Q: The target is a bacterial holo-[acyl-carrier-protein] synthase, and the binder is a nanobody, numbered sequentially along its chain.

Target sequence: MSTHKIKKPGIMVAGIGVDIVSVQRIRKLSEKWPLHFGNKIFTDAEIEYCTSKTGSAVFQSFAVRFAAKEAFKKALTAAGKNLFLNWKDVWVAHSKDDVPVLQFSNRLKNETAHWRFHVSLSHESTVAVAVVLIETKD

Starting design: EVQLVESGGGLVQAGGSLRLSCAASGSISDSLVMRWYRQAPGKQRELVASIFSGGSTNYVDSVKGRFTISRDNAENTLYLQMNSLKPEDTAVYYCWDHPLKNVDPAYWGQGTQVTVSS

Structure prediction before any mutation:
Amino acid sequence: MSTHKIKKPGIMVAGIGVDIVSVQRIRKLSEKWPLHFGNKIFTDAEIEYCTSKTGSAVFQSFAVRFAAKEAFKKALTAAGKNLFLNWKDVWVAHSKDDVPVLQFSNRLKNETAHWRFHVSLSHESTVAVAVVLIETKD
Amino acid sequence: EVQLVESGGGLVQAGGSLRLSCAASGSISDSLVMRWYRQAPGKQRELVASIFSGGSTNYVDSVKGRFTISRDNAENTLYLQMNSLKPEDTAVYYCWDHPLKNVDPAYWGQGTQVTVSS
Repeated sequence: MSTHKIKKPGIMVAGIGVDIVSVQRIRKLSEKWPLHFGNKIFTDAEIEYCTSKTGSAVFQSFAVRFAAKEAFKKALTAAGKNLFLNWKDVWVAHSKDDVPVLQFSNRLKNETAHWRFHVSLSHESTVAVAVVLIETKD
Repeated sequence: EVQLVESGGGLVQAGGSLRLSCAASGSISDSLVMRWYRQAPGKQRELVASIFSGGSTNYVDSVKGRFTISRDNAENTLYLQMNSLKPEDTAVYYCWDHPLKNVDPAYWGQGTQVTVSS
């Protein structure tokens, strides 16, 4: 038996989550409870990014970030993690290439350090969708 | 609907200070974020500072440590304290508020001129 050329294990998908959010529902929520909507759910960075848009793009941007937080929770559940999450424990930021990435509060960094996370976002005038994929690190 | 009126601009020598005020005609206590922008002649309007309803603030790098944004919800007023002014700060300064209740553009004030001489 040869033991000299054992390859390290490959990267595996640990979980995936998807969420779909109505843009109009997000708009109505923000109109009814503007401070609770903003301050409870979104970080200041997310608020600044979303409110820099114009027209319906503001609420599309909020909706897809809401969907990303929900997709993240679903991905964790699929990966066998049952973590207590606050809305602001995970948020969408952008890399230097303007690509959406997930960032985490200090509370979650230790719990999520052994995984790599990917997010993809899409939205139209009425619907926002987010997908979160969790993969193992090498 | 909220009307925004800026004041406090003027001519000042480099190194000097000005305090801008933005008076709102209605309540700003439900405003999630308010901002100051500026526009030099022939240039695009640029963000200067933001203040969030929770009290945190953000600034463009060129004004960090020199400018301070603040708000007084009881007086329905937004402020920009500008210290150590440079000729590069010369612009029309605009107050900004975005109501989350409409798809309409943010509310803008009419602007106040700040001119910094060398």

How does this design sit on the target?

A: All structures and binding effects here are computed, not measured in a laboratory. The nanobody covers a mostly helical surface. In CDR1, Asp30, Leu32 and Val33 lie along the target's Pro34, Leu35, Gly38, Ile47 and Thr51, while Arg35 hydrogen-bonds to Thr51 and the backbone of Glu48. In CDR2, Phe52 rests against the target's Asp44, Ile47 and Glu48, and Ser50, Ser53 and Ser56 hydrogen-bond to Glu48, Asn39 and Asp44, respectively. In CDR3, His98, Leu100 and Val103 reach a patch that includes the target's Ser30, Gly55, Val58, Phe59 and Phe62.

Q: Would R35G strengthen the binder's grip on the target?

A: No, the predicted grip is far weaker. Glycine has no side chain to replace arginine's hydrogen bonds to the target's Glu48 backbone and Thr51, and no reliable bound arrangement emerges. This suggests that CDR1 position 35 anchors the interface. The starting design remains the incumbent, meaning the best so far.

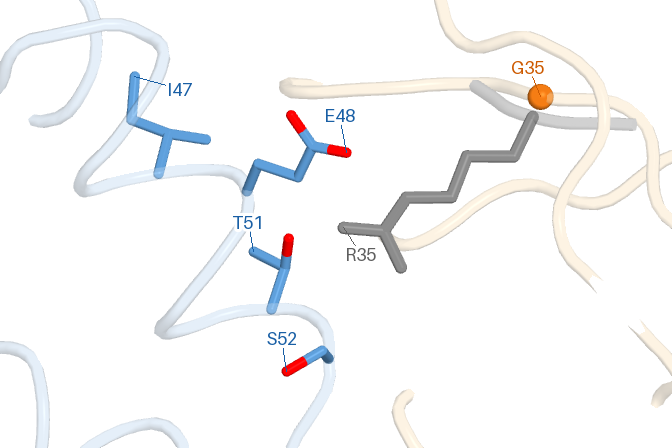
R35G near the target's Glu48 and Thr51, with the old side chain in gray, the new in orange and target residues in blue. In every panel, a dashed line is a polar contact in that particular model; a bond that most other predictions lack is treated as absent in the text.

Q: Is the S53F design worse at binding than the incumbent?

A: Yes, it is predicted to be worse. Serine's hydrogen bond to the target's Asn39 gives way to a ring lying against Pro34, Leu35, Gly38 and Asn39. The binder's Leu32 shifts from Leu35 and Gly38 toward Phe37, Thr51 and Phe62, and its Asp30 leaves Pro34. The ring seems to compete for surface that CDR1 already covers.

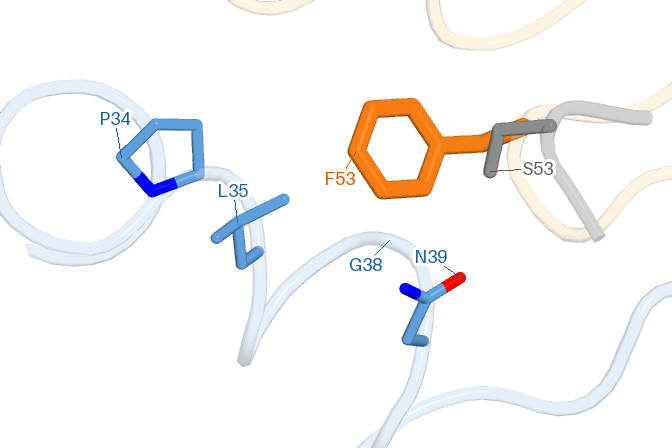
S53F beside the target's Pro34, Leu35, Gly38 and Asn39.

Q: Should L32T be considered a gain-of-binding substitution?

A: No, it loses predicted binding. Threonine keeps leucine's contact with the target's Ile47 but gives up Leu35 and Gly38. It hydrogen-bonds to the Pro34 backbone, and the backbone of the binder's Gly54 bonds to Asn39, but these polar gains apparently cannot replace the larger hydrophobic side chain.

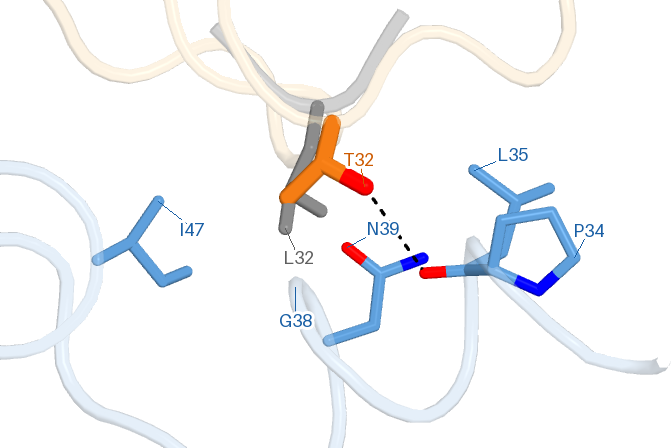
L32T among the target's Pro34, Leu35, Gly38, Asn39 and Ile47.

Q: How would you classify binding with R35K: increased, decreased or unchanged?

A: Increased, in the prediction. Lysine keeps a hydrogen bond to the target's Thr51 and forms a salt bridge with Glu48, where arginine bonded to the backbone. Both residues are positive, so the gain probably comes from placing the charge better against the carboxylate. R35K is carried forward.

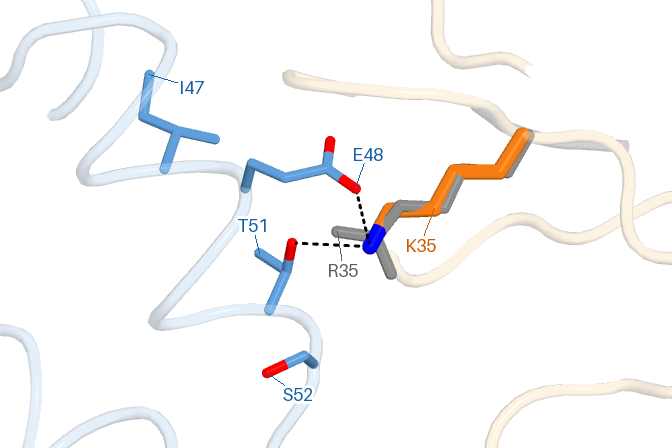
R35K beside the target's Ile47, Glu48, Thr51 and Ser52.

Q: Would D30N tighten the grip?

A: Yes, it strengthens modelled binding. Aspartate rested on the target's Pro34, whereas asparagine only grazes Pro34 and Leu35. Elsewhere, the binder's Leu32 gains Asn39 and His98 gains Thr51, while Ser53 loses its bond to Asn39 and Leu100 leaves Phe59 and Phe62. These mixed changes offer no clear explanation, though removing a charge beside nonpolar residues may help. The incumbent becomes D30N/R35K.

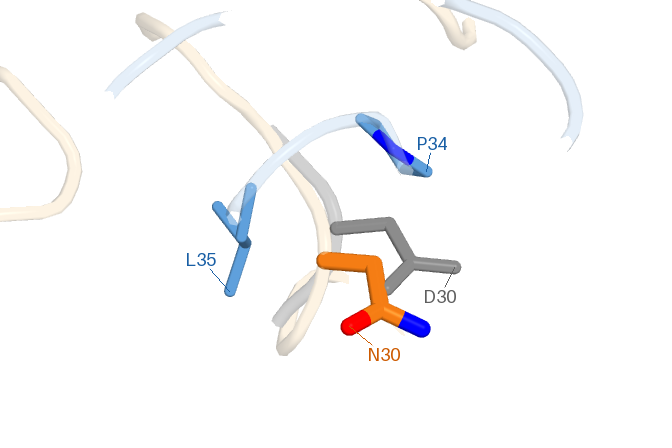
D30N next to the target's Pro34 and Leu35.

Q: Does A106T bind worse than the incumbent?

A: No, it is computed to be about equivalent. Neither alanine nor threonine at this CDR3 position keeps lasting contact with the target, so the added hydroxyl has no evident partner there. Ala106 stays.

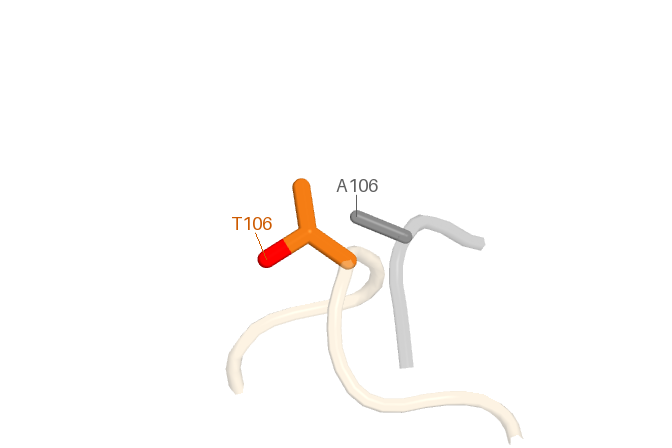
A106T, with no target residue near enough to be drawn.

Q: Does K35N count as a gain in binding?

A: No, it brings a large predicted loss. Lysine reached the target's Glu48 and Thr51, but with the shorter, neutral asparagine the binder finds no convincing placement. Together with the glycine result, this suggests that position 35 needs length and positive charge, which lysine and arginine share.

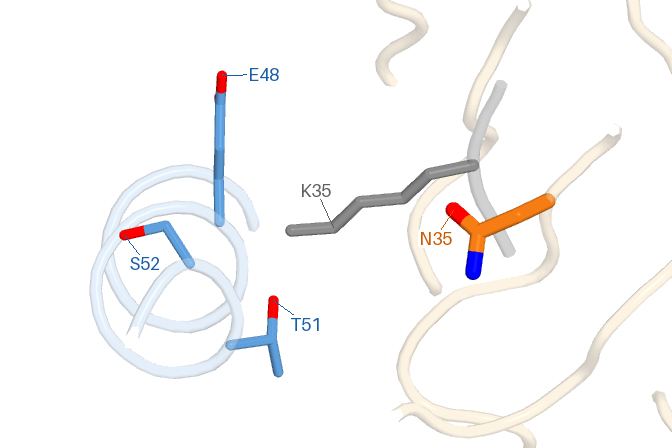
K35N near the target's Glu48, Thr51 and Ser52.

Q: Is binding increased, decreased or unchanged by W96D?

A: Essentially unchanged, as modelled. This CDR3 tryptophan only brushes the target's Thr51, and aspartate makes no persistent contact. The binder's Lys35 loses its salt bridge with Glu48, while its Asn58 gains a hydrogen bond to that same glutamate, which may compensate. The incumbent keeps Trp96.

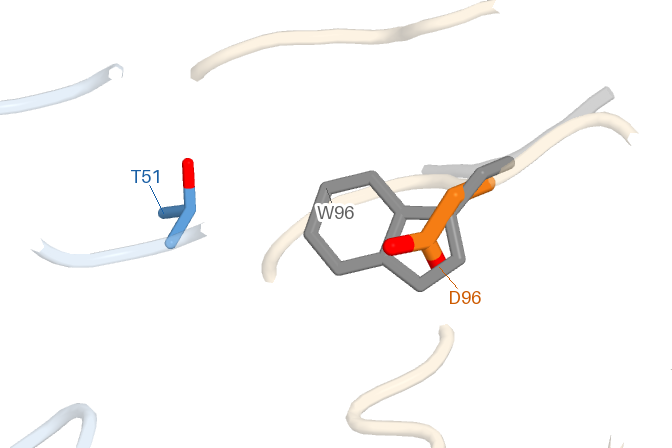
W96D near the target's Thr51.

Q: Would F52M give a stronger hold?

A: No, the predicted hold weakens. Methionine touches the same target residues as phenylalanine, Asp44, Ile47 and Glu48, so the contacts alone do not explain it. A flat, rigid ring may cover this helix more snugly than a flexible chain.

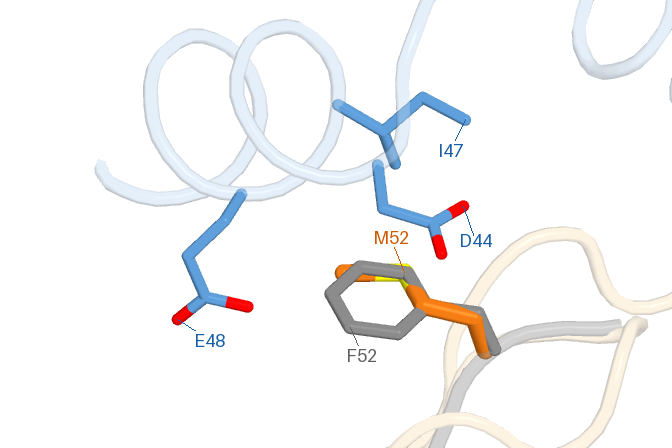
F52M against the target's Asp44, Ile47 and Glu48.

Q: Is S31P a poorer binder than the incumbent?

A: Yes, it is predicted to be far poorer. Serine and proline both just skim the target's Leu35, although the binder's His98 loses contact with Phe59. So large a drop may reflect proline restricting the CDR1 backbone immediately before Leu32.

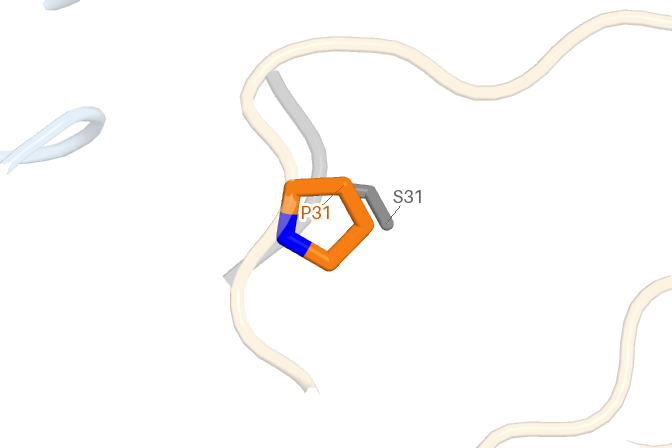
S31P, with no target residue within drawing range.

Q: Should H98F be regarded as gaining binding?

A: Yes, it gains predicted binding. Histidine lay against the target's Thr51 and Phe59, and phenylalanine keeps both while reaching Ser30 and Phe62. A nonpolar ring plausibly suits this aromatic patch better. The binder's Val103 also gains contact with Val58 and a backbone-to-backbone hydrogen bond with Gly55, and Ser53 recovers its bond to Asn39. The incumbent becomes D30N/R35K/H98F.

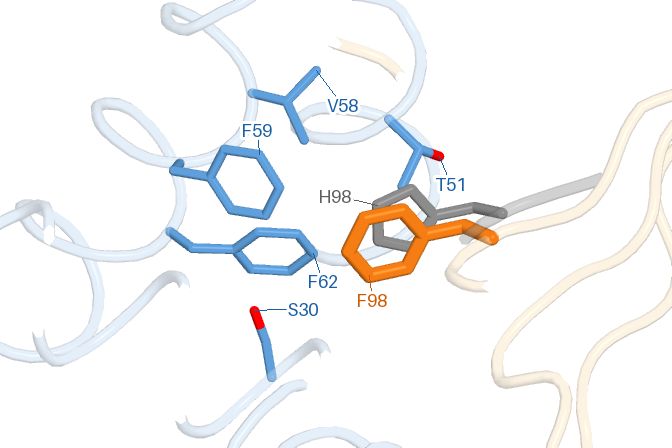
H98F among the target's Ser30, Thr51, Val58, Phe59 and Phe62.

Q: Where does S50R leave binding: higher, lower or the same?

A: Lower, by prediction. Serine's hydrogen bond to the target's Glu48 becomes a salt bridge with added side-chain contact. That sounds attractive, but the binder's Lys35 already pairs with Glu48, and another bulky cation may crowd the site or cost more to strip of water than it returns.

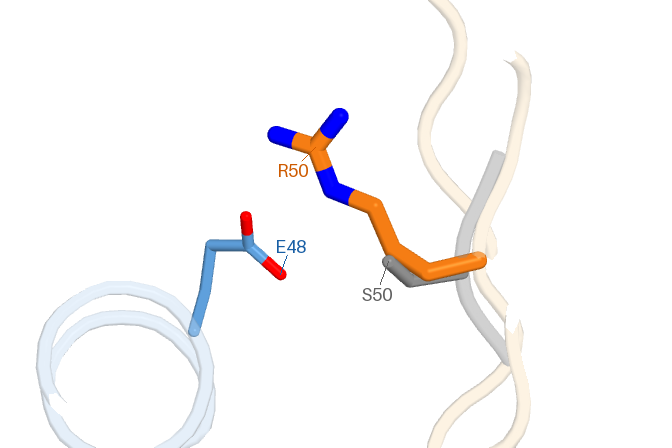
S50R beside the target's Glu48.

Q: Would S31N improve the grip?

A: No, it weakens modelled binding. Asparagine, like serine, makes only glancing contact with the target's Leu35, while the binder's Asp104 comes away from Gly55. The effect seems indirect, perhaps acting through loop shape.

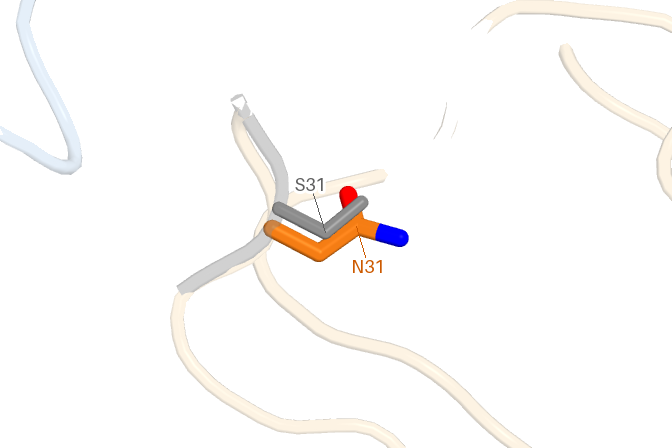
S31N, with no target residue close enough to appear.

Q: Does S29P fall below the incumbent in binding?

A: Yes, it is computed to be worse. Proline gives up serine's faint touch on the target's Leu35. The binder's Lys35 also loses a hydrogen bond to the Thr51 backbone, and Asp104 leaves Gly55. Stiffening CDR1 here may shift how the whole binder sits.

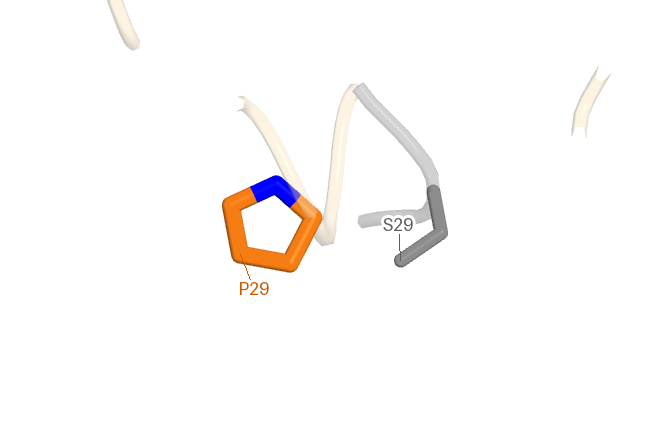
S29P, with no target residue near enough to show.

Q: Is F98W a gain-of-binding substitution?

A: No, it is predicted to lose binding. Tryptophan retains the target's Ser30, Thr51, Phe59 and Phe62 and adds Val58, while the binder's Pro105 gains Thr54. However, Leu32 leaves the target's Pro34, Pro99 leaves Glu31, and Val103 loses its backbone bond to Gly55. The larger ring appears to push its neighbors out of place.

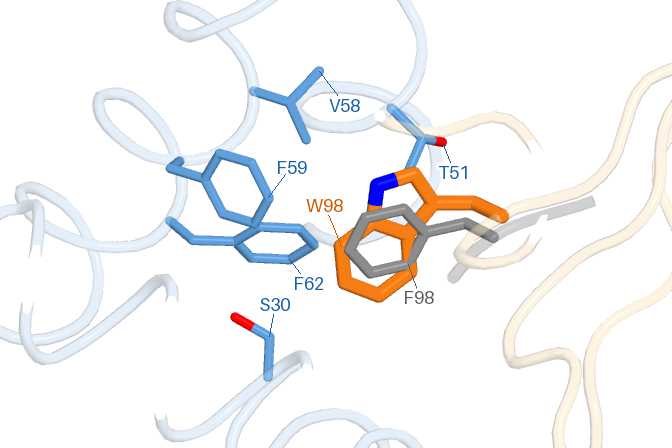
F98W among the target's Ser30, Thr51, Val58, Phe59 and Phe62.

Q: How does S31G classify: increased, decreased or unchanged binding?

A: Decreased, in the model. The marginal contact with the target's Leu35 persists, but the binder's Val103 loses Val58 and its backbone bond to Gly55, and Asp104 also leaves Gly55. Proline, asparagine and glycine each disturb CDR3 contacts, so Ser31 may help keep the loops arranged together.

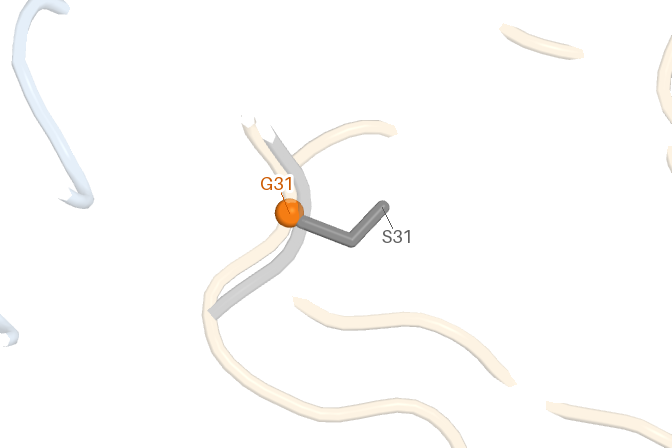
S31G, with no target residue close enough to be drawn.

Q: Would S56G strengthen the hold on the target?

A: No, predicted binding stays roughly where it was. Glycine loses serine's hydrogen bond to the target's Asp44 and remains only loosely in touch with it. That bond seems to contribute little, perhaps because water can serve the aspartate equally well. The incumbent keeps Ser56.

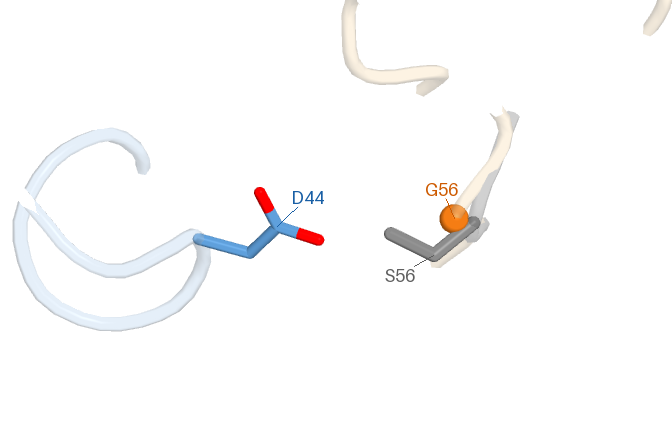
S56G near the target's Asp44.

Q: Is F98L worse at binding than the incumbent?

A: Yes, it is expected to be worse. Leucine keeps only the target's Phe62, giving up Ser30, Thr51 and Phe59, and the binder's Asp104 loses Gly55. Hydrophobicity alone seems insufficient, as leucine cannot span the patch the way phenylalanine does.

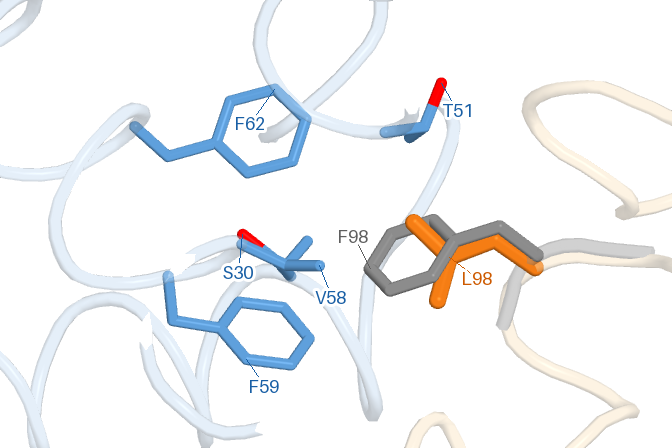
F98L near the target's Ser30, Thr51, Val58, Phe59 and Phe62.

Q: Which design comes out best overall?

A: D30N/R35K/H98F, which is predicted to bind far better than the starting design and has a confidently modelled interface.

Final design: EVQLVESGGGLVQAGGSLRLSCAASGSISNSLVMKWYRQAPGKQRELVASIFSGGSTNYVDSVKGRFTISRDNAENTLYLQMNSLKPEDTAVYYCWDFPLKNVDPAYWGQGTQVTVSS

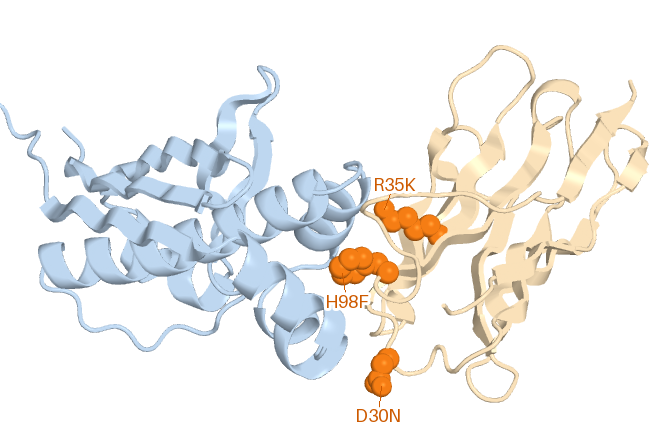
The whole final complex, with the target in pale blue, the binder in pale orange and side chains that differ from the start as orange spheres.

Q: What does this target want from a binder?

A: The predictions favor a long, positive side chain at binder position 35, preferably lysine, facing the target's Glu48 and Thr51. At 98 they favor phenylalanine against the target's Ser30, Thr51, Phe59 and Phe62, over the more polar histidine, smaller leucine or larger tryptophan. They also favor hydrophobic Leu32 and aromatic Phe52 around the target's Ile47, small serines at binder positions 50 and 53 for Glu48 and Asn39, and neutral asparagine over aspartate at 30. In the final model, the binder's Val33 adds cover on Ile47 and Thr51, Pro99 meets Glu31 and Pro34, Val103 holds Gly55, and Asp104 pairs with Arg27, though these positions are not varied.

Binder positions 56, 96 and 106 tolerate the substitutions tried. The predictions argue against short, neutral residues at 35, extra bulk at 50 or 53, proline at 29, and replacing Ser31, which seems to matter despite hardly meeting the target. They favor side chains that fit without displacing their neighbors over those that simply touch more of the surface.